Designing a minibinder against an Immunity 53 family protein

How can a helix cover exposed aromatic rings while also accommodating the charged groups around them? That is the problem posed by this site on an Immunity 53 family protein from Xanthocytophaga, where strands bearing tyrosines and phenylalanines are bordered by polar, often acidic, residues.

Target sequence: MNVLKWLEDWYANECNGDWEHGFGIKIETLDNPVWNVTIDLEETALEDVVIPYQYFEKQEGDFYGFKIENKQYNAFGDPSKLEFLLLNFQKIVEDTIRGPEM

Starting minibinder, 77 residues: MSSEEIERIGRELLDRFIAGETSPEELIDTVLSLESPLRILRMIYFALLAEPDRFPDEERRQELMRRTNEAMRRARQ

Computed backbone of the complex, before any changes:
Amino acid sequence: MNVLKWLEDWYANECNGDWEHGFGIKIETLDNPVWNVTIDLEETALEDVVIPYQYFEKQEGDFYGFKIENKQYNAFGDPSKLEFLLLNFQKIVEDTIRGPEM
Amino acid sequence: MSSEEIERIGRELLDRFIAGETSPEELIDTVLSLESPLRILRMIYFALLAEPDRFPDEERRQELMRRTNEAMRRARQ
């Protein structure tokens, strides 16, 4: 299943008649340029997850960073990173629900 | 310069800046003298953006963000 369909399903599942009135998903571009992804985590399975800020640049211009803090996933990456930032979120959700393997 | 060296240098520069040991201008001048300035500038800029609570002086944080962003733009042409 591609990550975009997965994200649609995740969002639809979090919508319960209440959550979607205060919380949501934001995907935008910033002037650096970067993709910037913000996903509210209140009342989701990730509500208590905290991941400190991490930054990676494997080679020049190939970079991303993310954190989970204050019940929010915040991620950014170079213009080629939108799918990756969503895949990164999907992995965190799936790891949280199933737990890490031994 | 390796990614590990870039990370160490960027972290050290930010730590000294947070401690008040360098000005925004001094930090940028130091980075521009190094072998891989653009990678260090990006690391610094996004740390400033992502971790505002690490920086007790908001005016100094904003000034460094401005200077770093300007330096990144000039380096890309």

Every structure and every effect on binding described here comes from computation rather than experiment.

The binder's third helix supplies most of the interface. Its F46 lies against the target's N32, V34, Y55, F63 and F76, while its R39 and R42 form salt bridges with target E57. The fourth helix meets the target's loop at D31 and N32. Each candidate is compared with the parent sequence, meaning the best design so far.

The first candidate is A47I+E51G. Binder A47, on the third helix, grazes target Y53, and E51, in the following loop, rests against the same ring. The calculation strongly disfavors the pair and finds no reliable docking arrangement. Glycine removes a contacting side chain and may loosen the loop, though isoleucine could also be responsible.

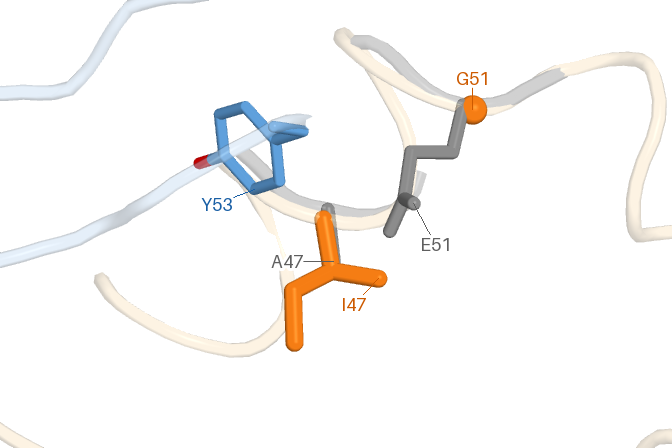
E51G and A47I are overlaid on the parent's pose near Y53, with old side chains gray, new ones orange and target residues blue. Dashes in these pictures mark polar contacts in a single prediction; the description keeps to bonds found in a majority of the models.

In S3E+R39V+A50Y+N69G, the outgoing S3, on the first helix, brushes target E57 and K58, and R39 pairs with E57. Binder A50 touches target Y53 and makes a backbone hydrogen bond to K67, while N69 hydrogen-bonds to target N32. This is expected to be a much weaker binder. The tyrosine reaches target N74 and F76, but losing the R39 salt bridge and the N69 hydrogen bond may outweigh that gain.

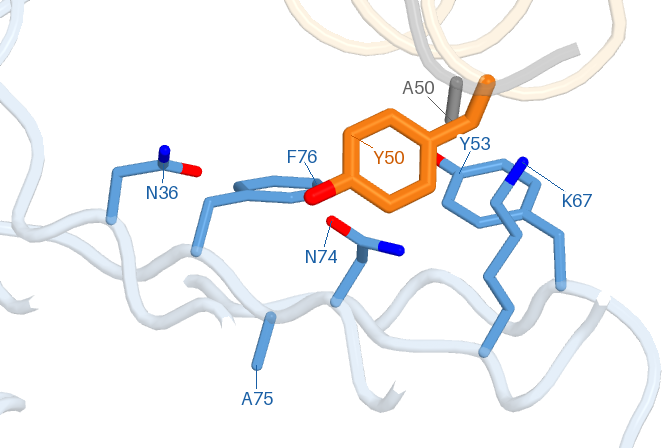
A50Y is shown among target Y53, K67, N74 and F76.

M43Y+L49R changes two residues on the third helix: M43 lies against target Y55, and L49 scarcely reaches target L30. The calculation favors it. Y43 keeps the Y55 contact, and R49 hydrogen-bonds to target N36. Elsewhere, binder S3 gains hydrogen bonds to E57 and K58, while R39 loses its bond to the E57 backbone and R42 its salt bridge to E57. Ring-to-ring packing and a new polar anchor are both plausible benefits, and both swaps pass into the parent sequence.

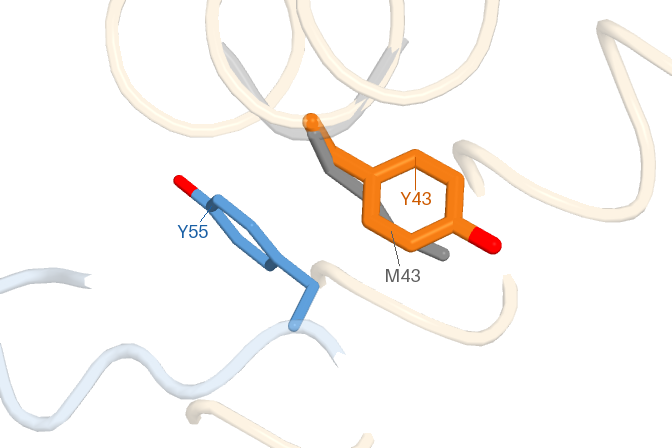
M43Y is shown beside target Y55.

F46Y+R49Y alters the phenylalanine seated among target V34, F63 and F76, along with the arginine bonded to N36. A much weaker binder is expected. Y46 leaves V34 and F63 for Y53 and N74, and Y49 hydrogen-bonds to target E28. The added hydroxyl at 46 may be unwelcome in the greasy patch, although that swap is not tested alone.

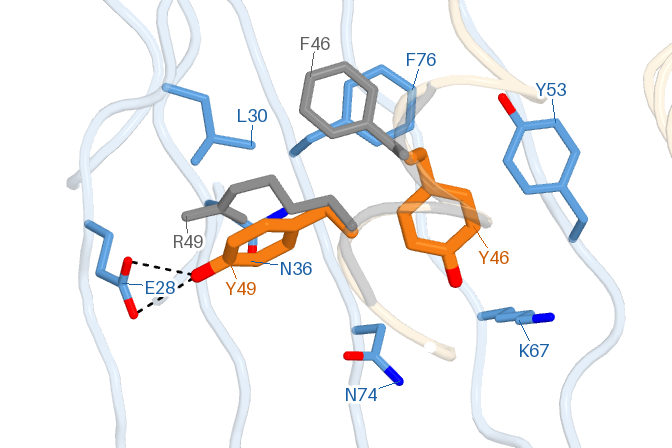
F46Y and R49Y appear near target E28, N36, Y53 and F76, with the old binder overlaid on the new pose.

Next comes L38M+Y43F+Y45F+R49F, whose original residues contact target E60, Y55, N32 and N36, respectively. It is heavily disfavored, and no dependable complex emerges. Each new phenylalanine removes hydrogen-bonding capacity, which may matter most opposite N36.

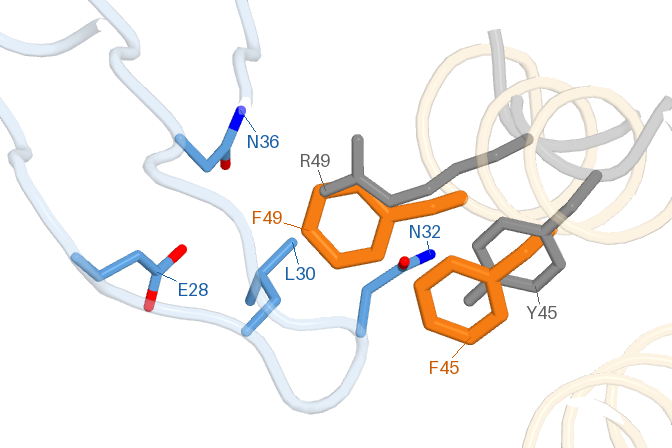
R49F and Y45F are shown with target E28, L30, N32 and N36.

L38F+R39E replaces the leucine lying on target E60 and the arginine paired with E57. The calculation disfavors this by a wide margin. The binder shifts, F38 finds no lasting contact, and E39 sits against Y55 and close to E57. Repulsion between the two glutamates is a likely contributor.

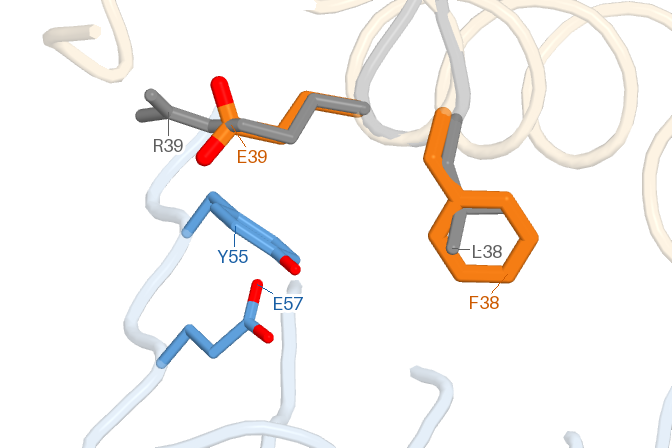
R39E and L38F appear with target Y55 and E57, the old binder overlaid on the new pose.

In S3A+Y43V+A50W+E51W, the serine being replaced bonds to target E57 and K58, the tyrosine touches Y55, and the other two residues touch Y53. The result is expected to be a far weaker binder. The tryptophans make broad contact around Y53 and K67, but the binder moves, V43 has no stable partner, and F46 loses target N32 and F63. Bulk at one end may pry the helix from its seat.

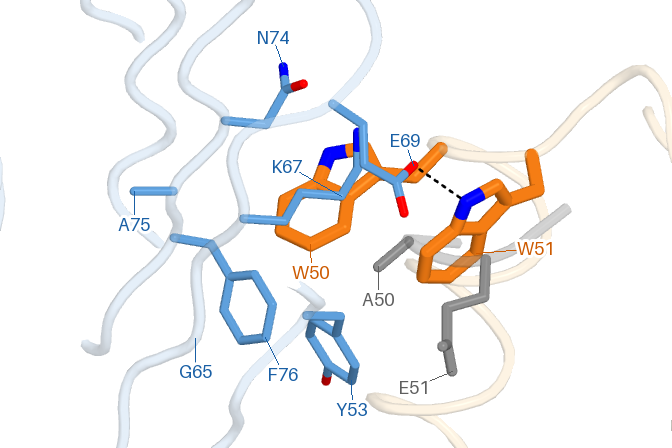
A50W and E51W are shown among target Y53, K67, E69, N74 and F76.

S3D+R76K changes that same hydrogen-bonding serine and a fourth-helix arginine that skims target N32 and P33. The calculation strongly disfavors it. With no trustworthy placement of the binder, contacts cannot explain the loss.

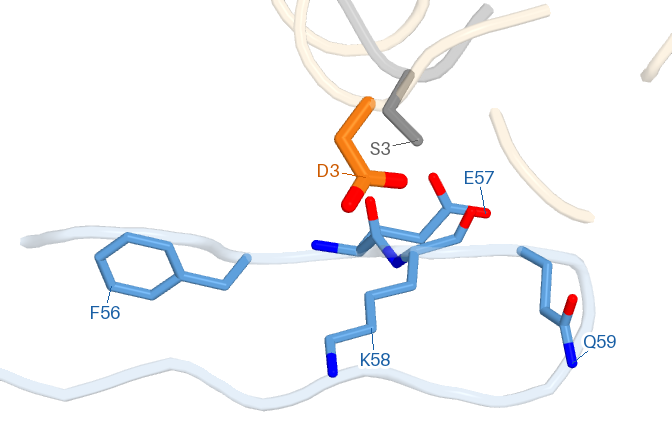
S3D is overlaid on the parent's pose near target F56, E57, K58 and Q59.

With Y43M+R49E, the contacts at stake are target Y55 and N36. This candidate is expected to be a much weaker binder, and its docking is uncertain. Methionine was compatible with docking in the starting design, so suspicion falls on the charge reversal at 49, facing an already acidic target.

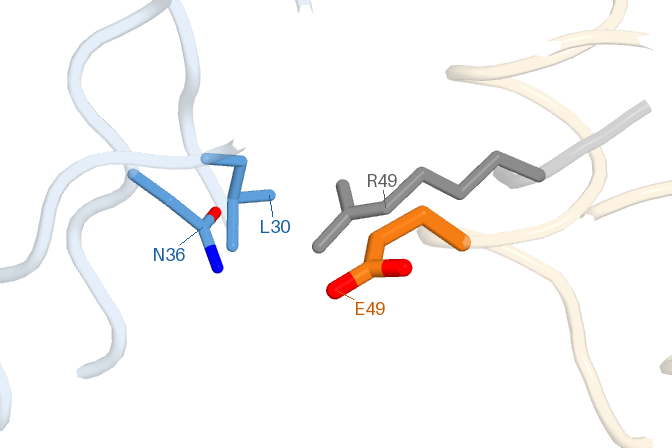
R49E is shown beside target L30 and N36.

Y43Q+E51H+N69Y+M72L spans the interface: Y43 and E51 lie on target Y55 and Y53, while N69 bonds to N32 and M72 just reaches it. The set is sharply disfavored and yields no convincing complex. Giving up aromatic packing and a hydrogen bond together may be too costly.

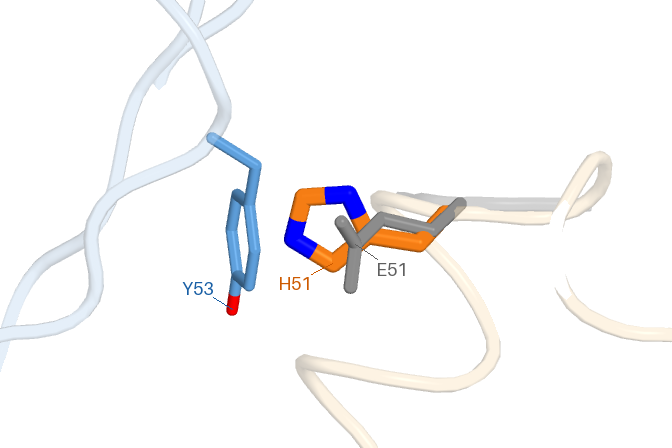
E51H is overlaid on the parent's pose beside target Y53.

In L38V+Y43D+D53E+R76Y, the first two original residues touch target E60 and Y55, D53 sits near the similarly charged E69, and R76 skims the N32 loop. A far weaker binder is expected, with no settled orientation. Aspartate is probably a poor substitute for a ring against Y55, though the other swaps may contribute.

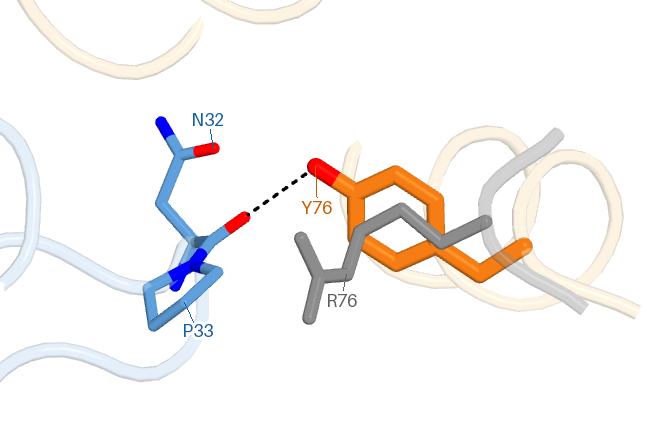
R76Y is shown with target N32 and P33.

M72K+R76K involves only the fourth helix, where both residues lightly touch target N32. The calculation strongly disfavors it. K72 gains a hydrogen bond to N32, and K76 makes no persistent contact. These small differences do not explain so large a loss.

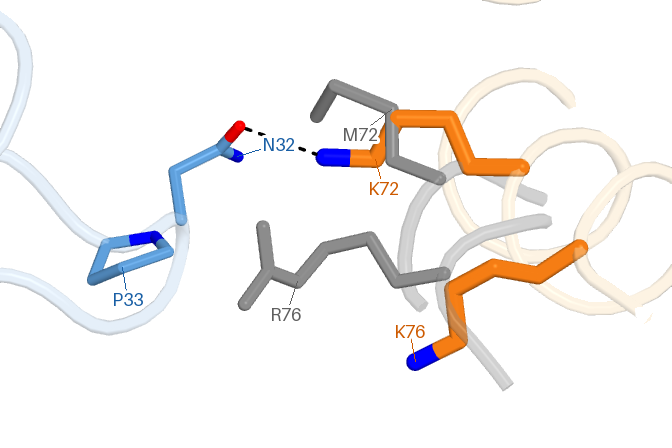
M72K and R76K are shown near target N32 and P33.

R39E+Y45M+A50P+N69R changes the binder's partners for target E57 (R39), N32 (Y45 and N69) and Y53 and K67 (A50). It is expected to be a much weaker binder. R69 forms a salt bridge with target D31, but E39 again lies near E57 and the binder again shifts. Charge repulsion probably contributes, and proline may distort the end of the helix.

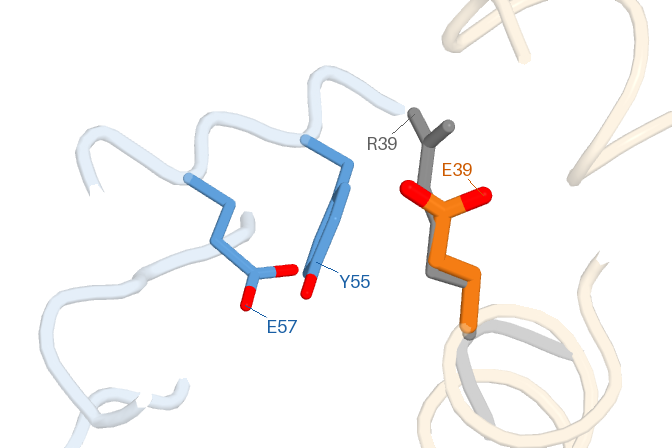
R39E appears near target Y55 and E57, with the old binder overlaid on the new pose.

The next candidate is R42K+Y45W+E51S+R73S. In the parent sequence, R42 pairs with target E60 and leans on F63, Y45 touches N32, E51 touches Y53, and R73 grazes D31. The calculation heavily disfavors the combination and cannot place it reliably. Lysine keeps the charge at 42 but lacks arginine's flat end group, one possible cause among several.

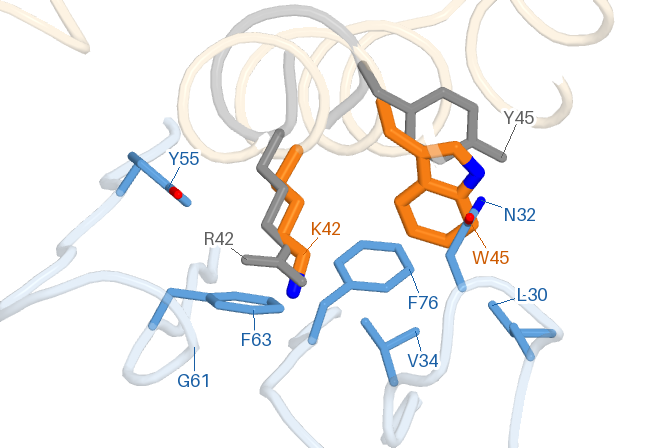
R42K and Y45W are shown among target N32, V34, Y55, F63 and F76.

A47L+R49W+A50K+N69D replaces both alanines beside target Y53, as well as the hydrogen-bond partners of N36 and N32. Here too a much weaker binder is expected, without a credible docked structure. Lysine near target K67 and aspartate near target D31 could each introduce repulsion.

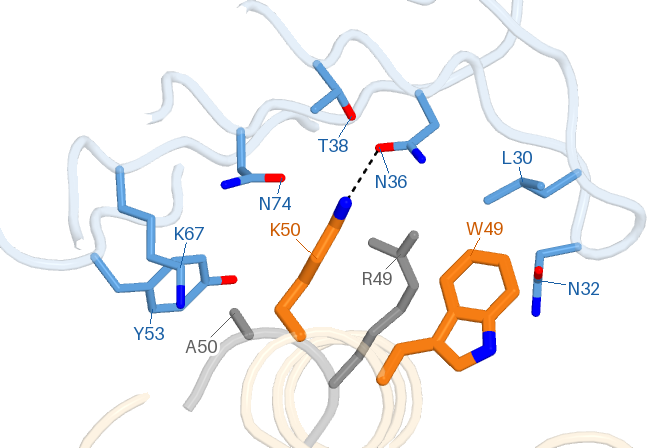
A50K and R49W are shown with target L30, N36, Y53, K67 and N74.

In S3E+L38M+A47F+A50M, the serine bonds to target E57 and K58, the leucine rests on E60, and the alanines sit beside Y53. This is expected to be a stronger binder. F47 now lies against Y53, and M50 reaches across target Y53, F66, K67, N74 and F76 while keeping the backbone hydrogen bond. E3 bonds to the E57 backbone, and M38 only brushes E60. Binder R39 and R42 regain their lost interactions with E57, and E51 pairs with target K67.

Better filling of the surface around Y53 is the likely benefit, with flexible methionine perhaps fitting where rigid rings at 50 do not. No swap is isolated, however, and S3E and L38M have each appeared in a disfavored candidate. All four join the parent sequence.

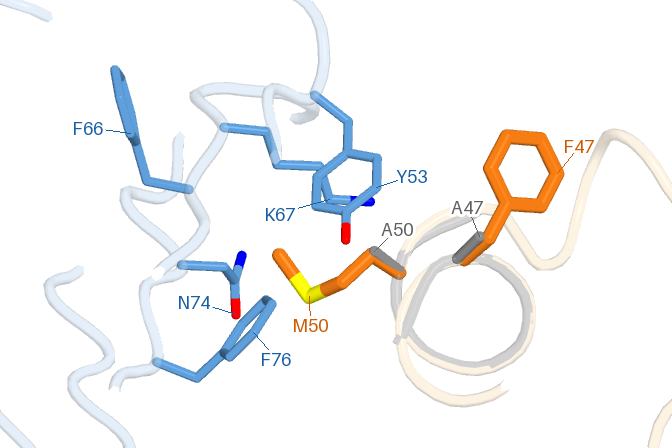
A50M and A47F are shown among target Y53, F66, K67, N74 and F76.

E3I+E7F+R42F+N69Y exchanges E3 and R42, which both engage target E57, E7, which grazes Y55, and N69, which bonds to N32. The calculation strongly disfavors it. F7 and F42 lie on Y55 and F63, and Y69 bonds to D31, but the polar links from positions 3 and 42 to E57 vanish, as does R39's bond to its backbone. Greasy contact seems a poor replacement for that network.

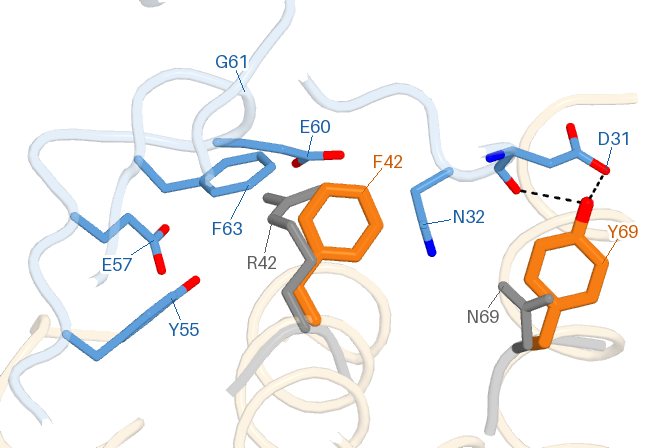
R42F and N69Y are shown with target D31, N32, E57 and F63.

E3M+R42I+Y43D+N69L also changes the residues at 3 and 42 that hold target E57, plus those meeting Y55 and N32. A far weaker binder is expected, and its position is unresolved. Putting nonpolar groups opposite polar partners, and a charge opposite a ring, probably mismatches the surfaces.

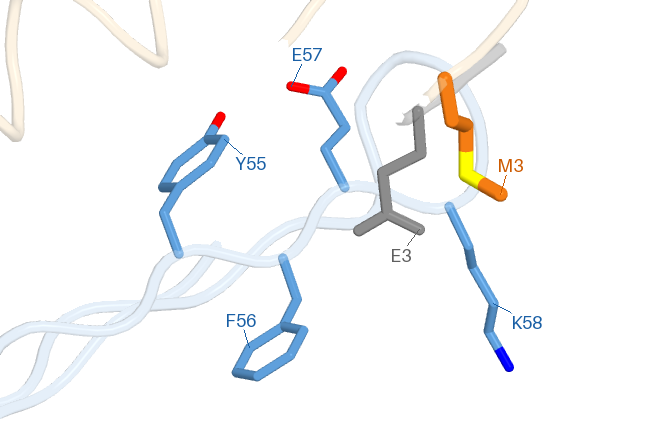
E3M is overlaid on the parent's pose near target Y55, F56, E57 and K58.

R39L+N69T replaces the arginine that engages both the side chain and backbone of target E57, and the asparagine bonded to N32. The calculation disfavors it, though less severely than the other rejected candidates. L39 still touches E57 and E60, and binder E3 gains contacts with F56 and K58, but T69 has no regular partner. Leucine appears to preserve some of arginine's packing without replacing its polar bonds.

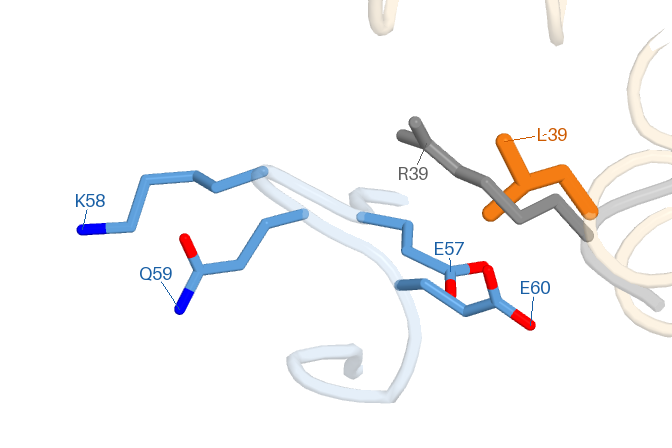
R39L is shown beside target E57, K58, Q59 and E60.

The best design overall is therefore S3E+L38M+M43Y+A47F+L49R+A50M, which is expected to be a much stronger binder than the start and has a confidently predicted interface.

Final sequence: MSEEEIERIGRELLDRFIAGETSPEELIDTVLSLESPMRILRYIYFFLRMEPDRFPDEERRQELMRRTNEAMRRARQ

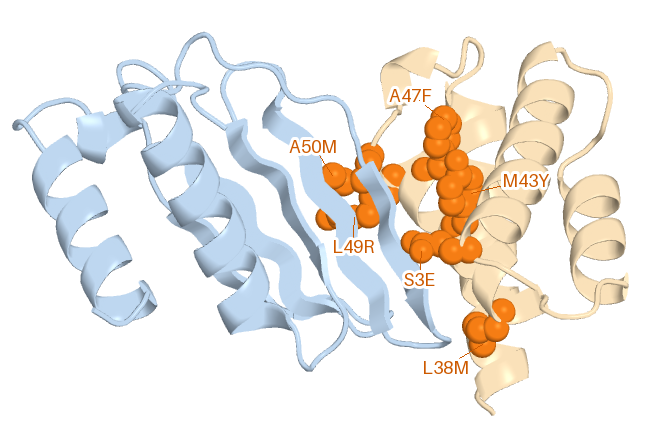
The whole final complex shows the target in pale blue and the binder in pale orange, with side chains that differ from the start as orange spheres.

For this target, the predictions favor a helix with a hydrophobic center and polar anchors around it. The center consists of binder F46 against target V34, F63 and F76, tyrosine at 43 against Y55, phenylalanine at 47 against Y53, and flexible methionine at 50 reaching toward F66 and F76. The favored anchors are arginines at 39 and 42 for target E57, arginine at 49 for N36, and glutamate at 51 for K67. Binder Y45, N69, R73 and R76 hold the target's loop at D31 and N32.

The predictions argue against acidic residues at binder positions 39, 43 and 49, a hydroxyl on the ring at 46, large rings, proline or lysine at 50, and trading polar anchors for greasy contact. Because every candidate combines swaps, these preferences are inferences from combinations, and those that recur, such as keeping R39 and N69, deserve the most weight.